A minibinder for a HAAT family ABC transporter ATP-binding protein

Target sequence: MTEAQLMEVRALSITYGVDRAVDHVSFAIARGTSLVLAGNNGAGKTSVLGALAGLRLRGQRVSGEAVFGGVVLRMGDIAQRIRQGVRLVPDREKVFGLLSVADNLRIGAARTRSNAIRLDDVLGWFPRLAERRGSLAGNLSGGEQQMLGIGMALLASPQLLLLDEPTLGLAVPVIEDLCERLARLRREAGLTMLVAESDSQWLAALADTAAVLDRGRLLRTFGTLSRGDLGTIHDLMLGLGANGDEADRPEDRHATV

Starting binder sequence: MSKAEEIAEKLIEKGKEGKVKQAIKELVNQLDIFPELKDKAIKFFLENREELPEEKKERLGID

This is the structural model for those sequences.
Amino acid sequence: MTEAQLMEVRALSITYGVDRAVDHVSFAIARGTSLVLAGNNGAGKTSVLGALAGLRLRGQRVSGEAVFGGVVLRMGDIAQRIRQGVRLVPDREKVFGLLSVADNLRIGAARTRSNAIRLDDVLGWFPRLAERRGSLAGNLSGGEQQMLGIGMALLASPQLLLLDEPTLGLAVPVIEDLCERLARLRREAGLTMLVAESDSQWLAALADTAAVLDRGRLLRTFGTLSRGDLGTIHDLMLGLGANGDEADRPEDRHATV
Amino acid sequence: MSKAEEIAEKLIEKGKEGKVKQAIKELVNQLDIFPELKDKAIKFFLENREELPEEKKERLGID
Repeated sequence: MTEAQLMEVRALSITYGVDRAVDHVSFAIARGTSLVLAGNNGAGKTSVLGALAGLRLRGQRVSGEAVFGGVVLRMGDIAQRIRQGVRLVPDREKVFGLLSVADNLRIGAARTRSNAIRLDDVLGWFPRLAERRGSLAGNLSGGEQQMLGIGMALLASPQLLLLDEPTLGLAVPVIEDLCERLARLRREAGLTMLVAESDSQWLAALADTAAVLDRGRLLRTFGTLSRGDLGTIHDLMLGLGANGDEADRPEDRHATV
Repeated sequence: MSKAEEIAEKLIEKGKEGKVKQAIKELVNQLDIFPELKDKAIKFFLENREELPEEKKERLGID
């Protein structure tokens, strides 16, 4: 039953001129779960998230298909994404710095699809935002701005939340706090998430499942993550197991077919 | 007027306190998330004719 899969990505390819950033990537995200798209910088993660968010970049060509809640997504159609309940929290420029935290939250709430996620829910998950309501968003720390950007997107009551490098540039204690709050949010809201992350340390804290991306290609997918899987994913991201299936095959030691 | 448009007007008012370029950039930067603000961003830009990076002019559909 496709109702269990909220997002199905099928043979997604993305090029910029002659450069193929994403090459026939396929994965699915089960409703109510979080998938991490793991990979180093340049693996194609931001291109994947952007395409799923309906962004259209100069010189970009997109092929393949994405099906969301049974609806084929039109590439480059941000309005469709908004109507379908797909929201992106980018890695930069997440907030209106000239406005207060309270004003930023009001902007997020103004576009809500439903009352599934309310302001009190967001403030419960991110209590620092309540403490800082009167502050200019531009004066927040990077971690506080990250939480505000996530809060704004949540107030739209999305079906799917896309997070692009949510830990980037944050100190370890801030990342730990963010991950704990995201875990609570996931349990309480039952939210479906896709998270791009380049730091293998945080994968289990961010996601239920994983897909490892390298140089635009999907190396491996992981269902319900286990501790043993984390070691394997770590090695894949370091390139130690990049040829995992091939490195274990006799042909690599003798000859290839 | 939607609540998002009301808040965008507050951003524009703050911009008129000497931060017009920043206010325009913030409106443009958020169009990936709040596309309904595009017309207001264009209007504000045209009324103020502040210099914008070519990338942001392109996102607005302006020369």

The target was amino acid/amide ABC transporter ATP-binding protein 2 (HAAT family) from Pseudomonadota. The site centred on its E93–L99 loop, which offered an acid, exposed backbone and the hydrophobic F96, L98 and L99. Beside it lay a target helix bearing D103, R106, I107 and A110, followed by R111. The 63-residue binder engaged this surface mainly through its first two helices and the loop after them.

All structures and outcomes here were computed rather than measured, with each effect judged at the predicted interface. Each candidate was built from and compared with the running best, initially the starting design.

Candidate 1, L11→M + E26→R, was predicted to bind far worse. Binder L11 had rested against target F96, L98 and L99, while binder E26 hydrogen-bonded to the backbone of target G97 and L98. Arginine cannot accept hydrogen bonds as glutamate does, a possible cause, although the candidate had no reliable placement in which to check this.

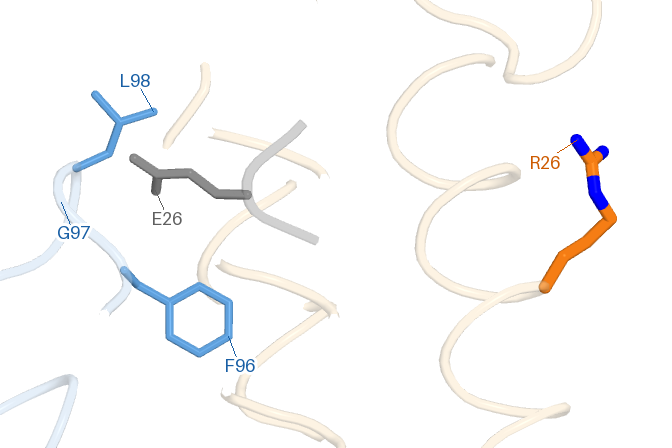
E26→R overlaid on the earlier pose near target F96, G97 and L98, with the old side chain gray, the new one orange and target residues blue. Here and below, any dashes link polar atoms that lie close in one sampled model; the discussion ignores those that don't recur across predictions.

Candidate 2, A4→L + Q22→D, ranked lower. Binder A4 had grazed target A110, and binder Q22 had leaned on target L98. The binding mode became uncertain; leucine may have crowded the first helix, or the shorter, charged aspartate may have covered L98 poorly.

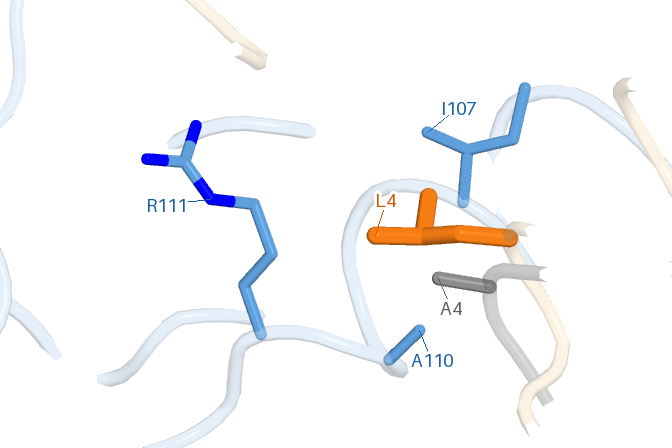
A4→L beside target I107, A110 and R111.

Candidate 3, K14→E + E26→R, was expected to reduce affinity greatly and could not be placed reliably. Binder K14 had only brushed target L98 and L99. A second setback involving E26→R cast suspicion on losing the glutamate's backbone bonds, without isolating that cause.

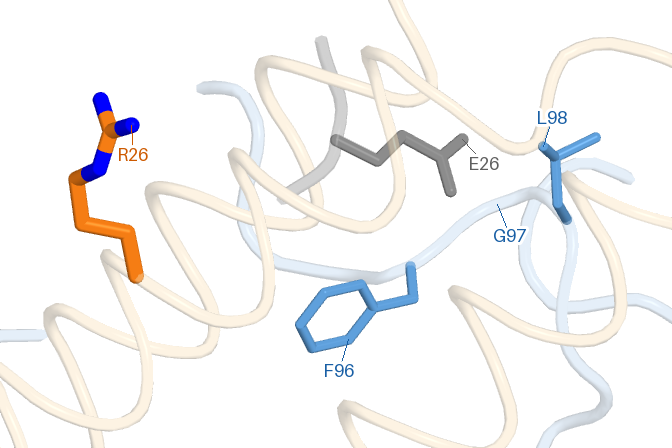
E26→R overlaid on the earlier pose near target F96, G97 and L98.

Candidate 4, K10→R + E26→W, ranked far lower, with its orientation unresolved. Binder K10 had formed a salt bridge with target D103. Arginine preserved that positive charge, so the likelier problem was bulky tryptophan replacing the carboxylate against the target loop.

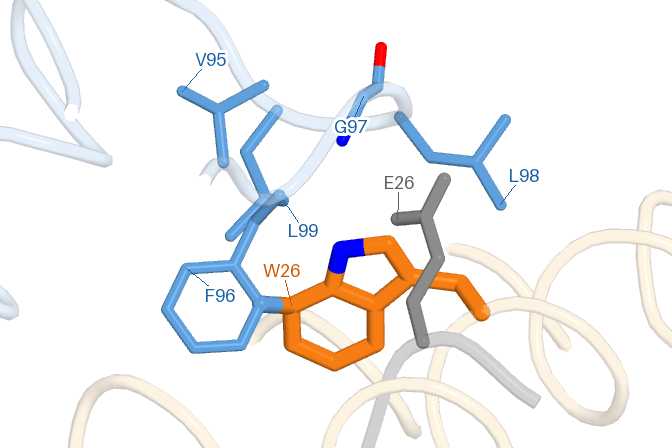
E26→W beside the target loop from V95 to L99.

In candidate 5, A23→W + Q30→K was predicted to be very harmful. On the binder's second helix, A23 had skimmed target L98, while Q30 lay against target F96 and hydrogen-bonded to the target E93 backbone. No dependable complex emerged, perhaps because tryptophan lacked room or lysine disturbed that bond.

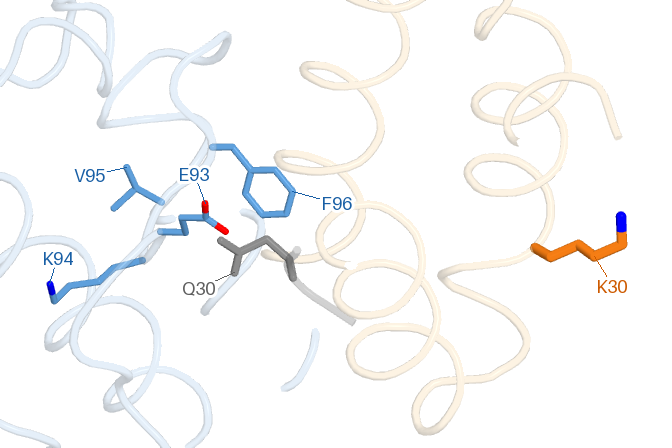
Q30→K overlaid on the earlier pose near target E93 to F96.

Candidate 6, K19→M + D32→L, was predicted to bind much worse. Binder K19, in a loop, had touched target L98, and binder D32 had touched target L55. Making both hydrophobic left the placement doubtful, and these contacts did not explain why.

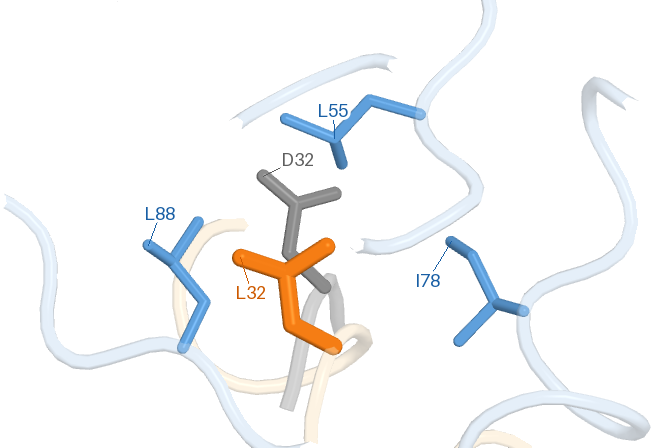
D32→L with target L55, I78 and L88.

Candidate 7, K3→Q + L11→E, ranked far lower and yielded no trustworthy arrangement. Binder K3 had scarcely reached target A110, whereas binder L11 sat among target F96, L98 and L99. Burying a charge in that hydrophobic patch was probably the greater cost.

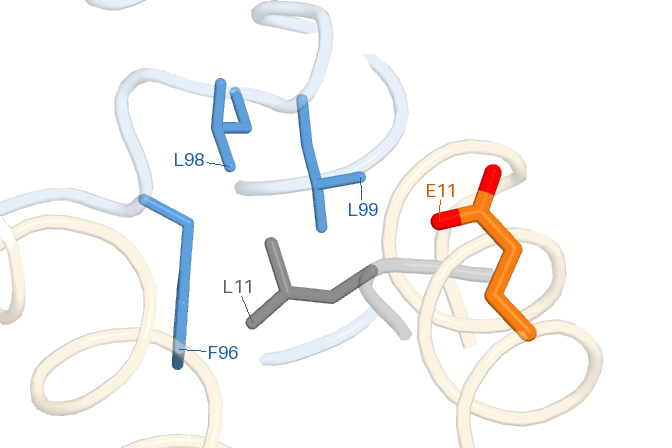
L11→E overlaid on the earlier pose near target F96, L98 and L99.

For candidate 8, L27→K + F34→L, a large drop in affinity was expected. Binder L27 had made no consistent target contact, but binder F34 had nestled among target F96, I107, R111 and M152. The new geometry was uncertain; leucine may have underfilled that space, or lysine may have unsettled the binder's fold.

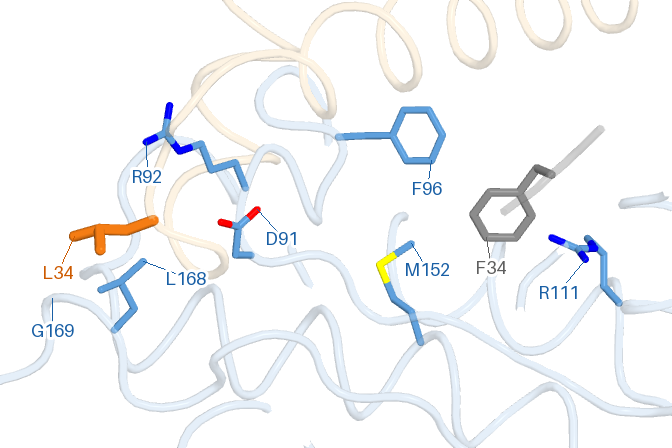
F34→L overlaid on the earlier pose near target F96, R111 and M152.

Candidate 9, L27→H + F34→L, also ranked far lower and lacked a clear binding mode. The repeat suggested that the aromatic ring mattered, but both candidates also removed binder L27, so the two losses could not be separated.

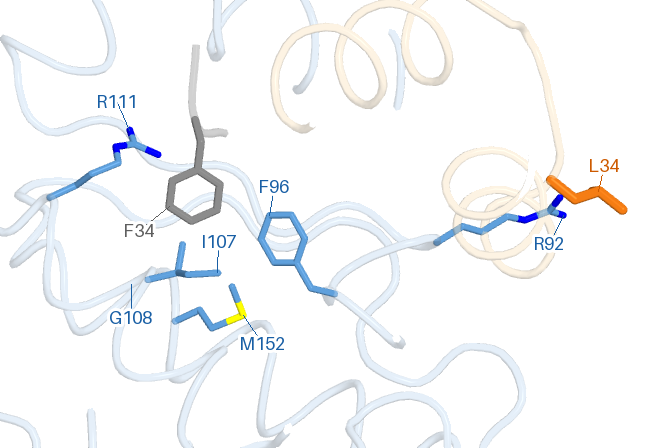
F34→L overlaid on the earlier pose near target F96, I107, R111 and M152.

Candidate 10, I7→T + E36→L, was predicted to bind far worse. Binder I7 had pressed against target R106 and I107, and binder E36 had formed a salt bridge with target R111. Shrinking a hydrophobic contact and removing a charge pair plausibly explained why no convincing complex remained.

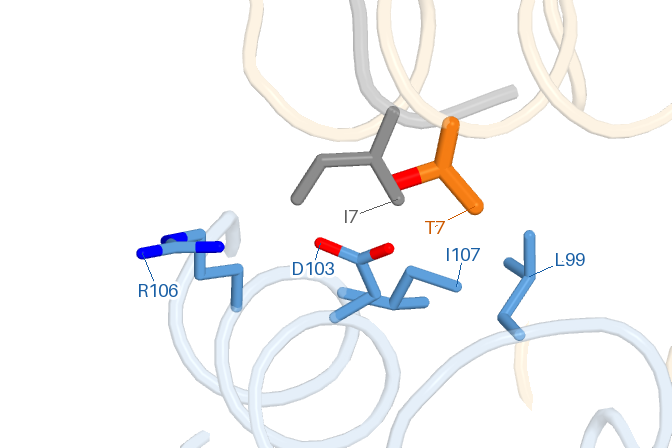
I7→T beside target L99, D103, R106 and I107.

In candidate 11, L11→I + Q22→L was predicted to be very harmful. Both original binder residues had touched target L98, and their replacements could not be positioned reliably. Hydrophobicity alone seemed insufficient: leucine's shape at 11 or glutamine's polar tip at 22 may have mattered.

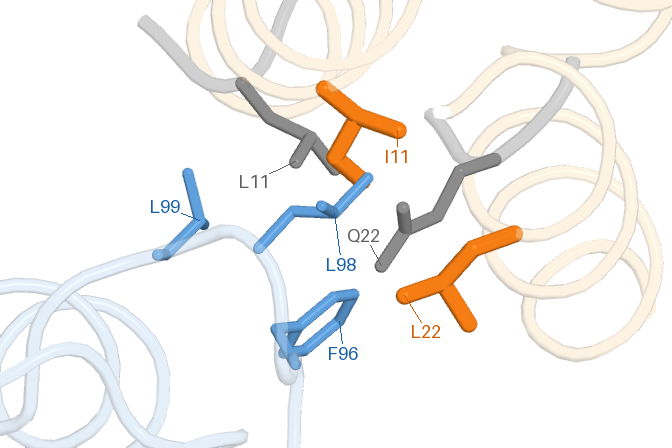
L11→I + Q22→L near target F96, L98 and L99.

Candidate 12, K25→R + N29→K, was predicted to bind better and became the running best. Binder K25 had lacked a stable partner, whereas R25 formed a salt bridge with target E93. Binder N29 had hydrogen-bonded to E93; K29 instead bonded to the backbone of target E93 and V95 and lay along target F96. Long, positive side chains appeared to suit this loop's acid and exposed carbonyls, though neither substitution was tested alone. Elsewhere, binder K14 gained contact with target L98 and binder F34 with target A110, while binder I7, K10 and L11 lost packing against target R106, D103 and F96, respectively.

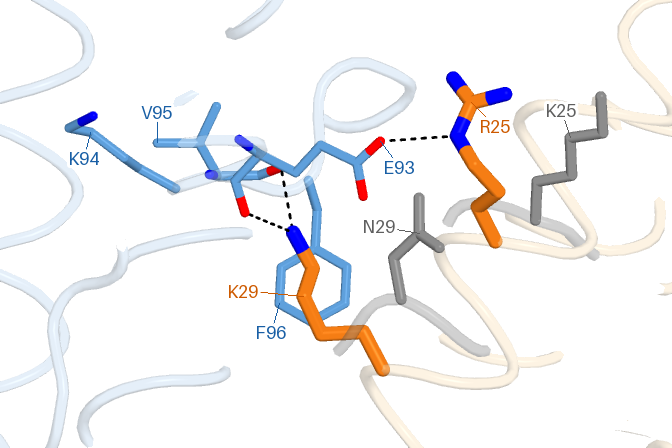
K25→R + N29→K beside target E93 to F96.

Candidate 13, Q22→E + E58→P, ranked far below the new running best, with no settled placement. Binder Q22 had contacted target L98, while binder E58 by now only grazed target R58. A charge beside L98 may have been unfavorable, and proline may have disrupted the binder's fourth helix.

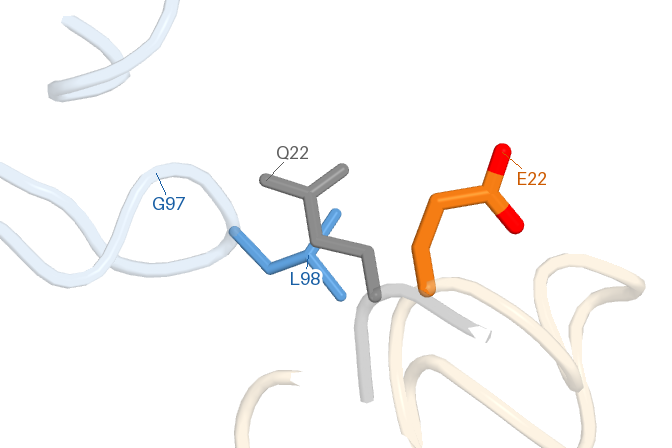
Q22→E near target G97 and L98.

Candidate 14, K3→L + I7→L, was expected to enhance affinity greatly and was carried forward. Binder K3 had held a positive charge near target R106; L3 kept the contact without that repulsion. Binder I7 had rested on target I107, whereas L7 also reached target L99 and D103. Charge relief and a better fit may both have contributed, despite binder E6 now lying near the similarly charged target D103.

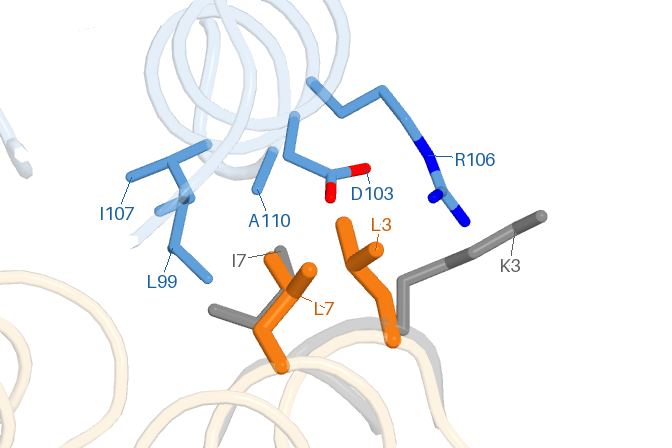
K3→L + I7→L beside target L99, D103, R106, I107 and A110.

Candidate 15, E26→Y + K29→Y, was predicted to bind far worse. Binder Y26 still covered the loop and bonded to the target G97 backbone, but lost glutamate's bond to target L98. Binder Y29 stayed against target F96 and hydrogen-bonded to target E93, replacing lysine's bond to that residue's backbone. Aromatic bulk apparently compensated poorly for the lost backbone bonds and charges.

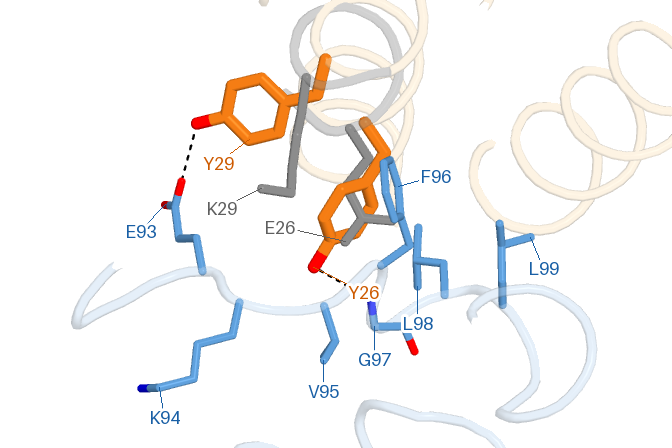
E26→Y + K29→Y along the target loop from E93 to L99.

Candidate 16, K19→L + K29→W, ranked far lower, and its position on the target was unclear. Binder K19 had touched target L98, and binder K29 had bonded to the target E93 backbone. Either loss could have mattered; both candidates with a hydrophobic residue at 19 had fared badly.

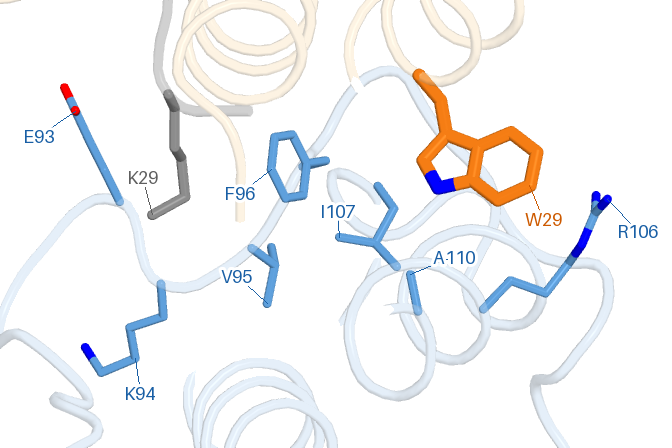
K29→W overlaid on the earlier pose near target E93 to F96.

Candidate 17, R25→K + K29→W, was expected to reduce affinity. Binder W29 spread across target E93, K94, V95 and F96 but lacked lysine's backbone bond, and binder K25 lost arginine's salt bridge to E93. Broader contact seemingly did not repay those polar interactions.

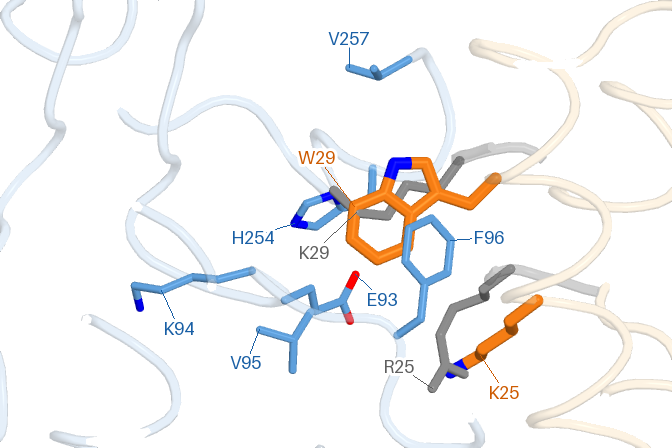
R25→K + K29→W beside target E93 to F96.

In candidate 18, K14→A + K29→W was predicted to be harmful. Binder A14 still touched target L98, binder W29 again covered target E93 to F96, and binder I33 gained contact with target F96. With R25 retained, the missing backbone bond at 29 was a plausible cause, although K14→A could have contributed.

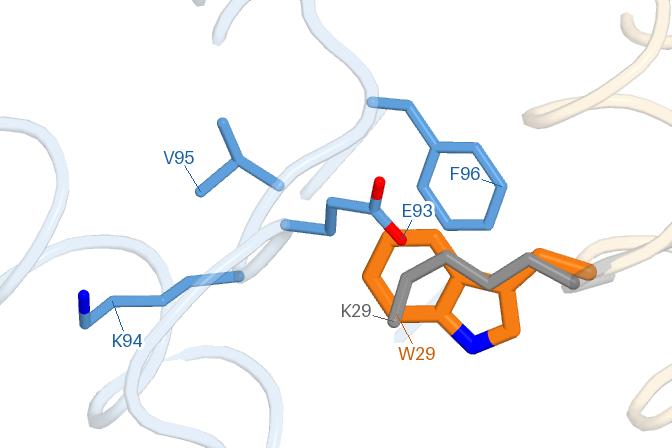
K29→W beside target E93 to F96.

The overall best was candidate 14, which carried K3→L + I7→L + K25→R + N29→K. It ranked far higher than the start, and its interface was predicted with confidence.

Final binder sequence: MSLAEELAEKLIEKGKEGKVKQAIRELVKQLDIFPELKDKAIKFFLENREELPEEKKERLGID

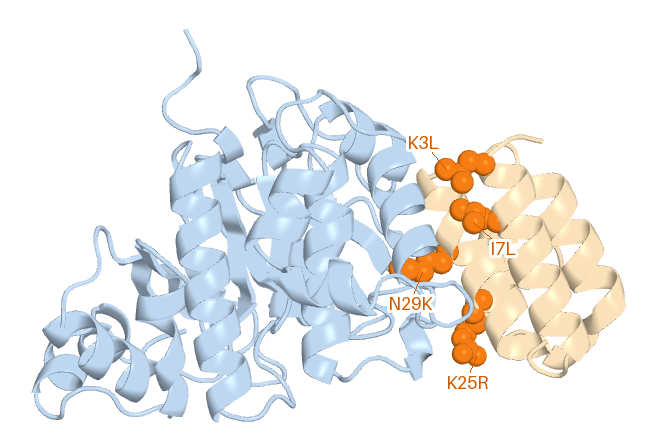
The final complex, with the target pale blue, the binder pale orange and side chains that differ from the start as orange spheres.

The predictions favored a binder that combined fitted hydrophobic contacts with polar bonds to the target loop, though paired substitutions left individual contributions uncertain. On the binder's first helix, they favored leucines at 3, 7 and 11 against target L98, L99, R106 and I107, with binder K10 pairing with target D103. On the second helix, they favored arginine at 25 for target E93, glutamate at 26 for the target G97 and L98 backbone, and lysine at 29 for the E93 backbone, alongside glutamines at 22 and 30. In the following binder loop, F34 supplied an aromatic contact and E36 an acid for target R111. They disfavored candidates with arginine or aromatics at binder position 26, aromatics at 29, acids at 11 or 22, hydrophobic residues at 19, or replacements for L11 or the L27 and F34 pair.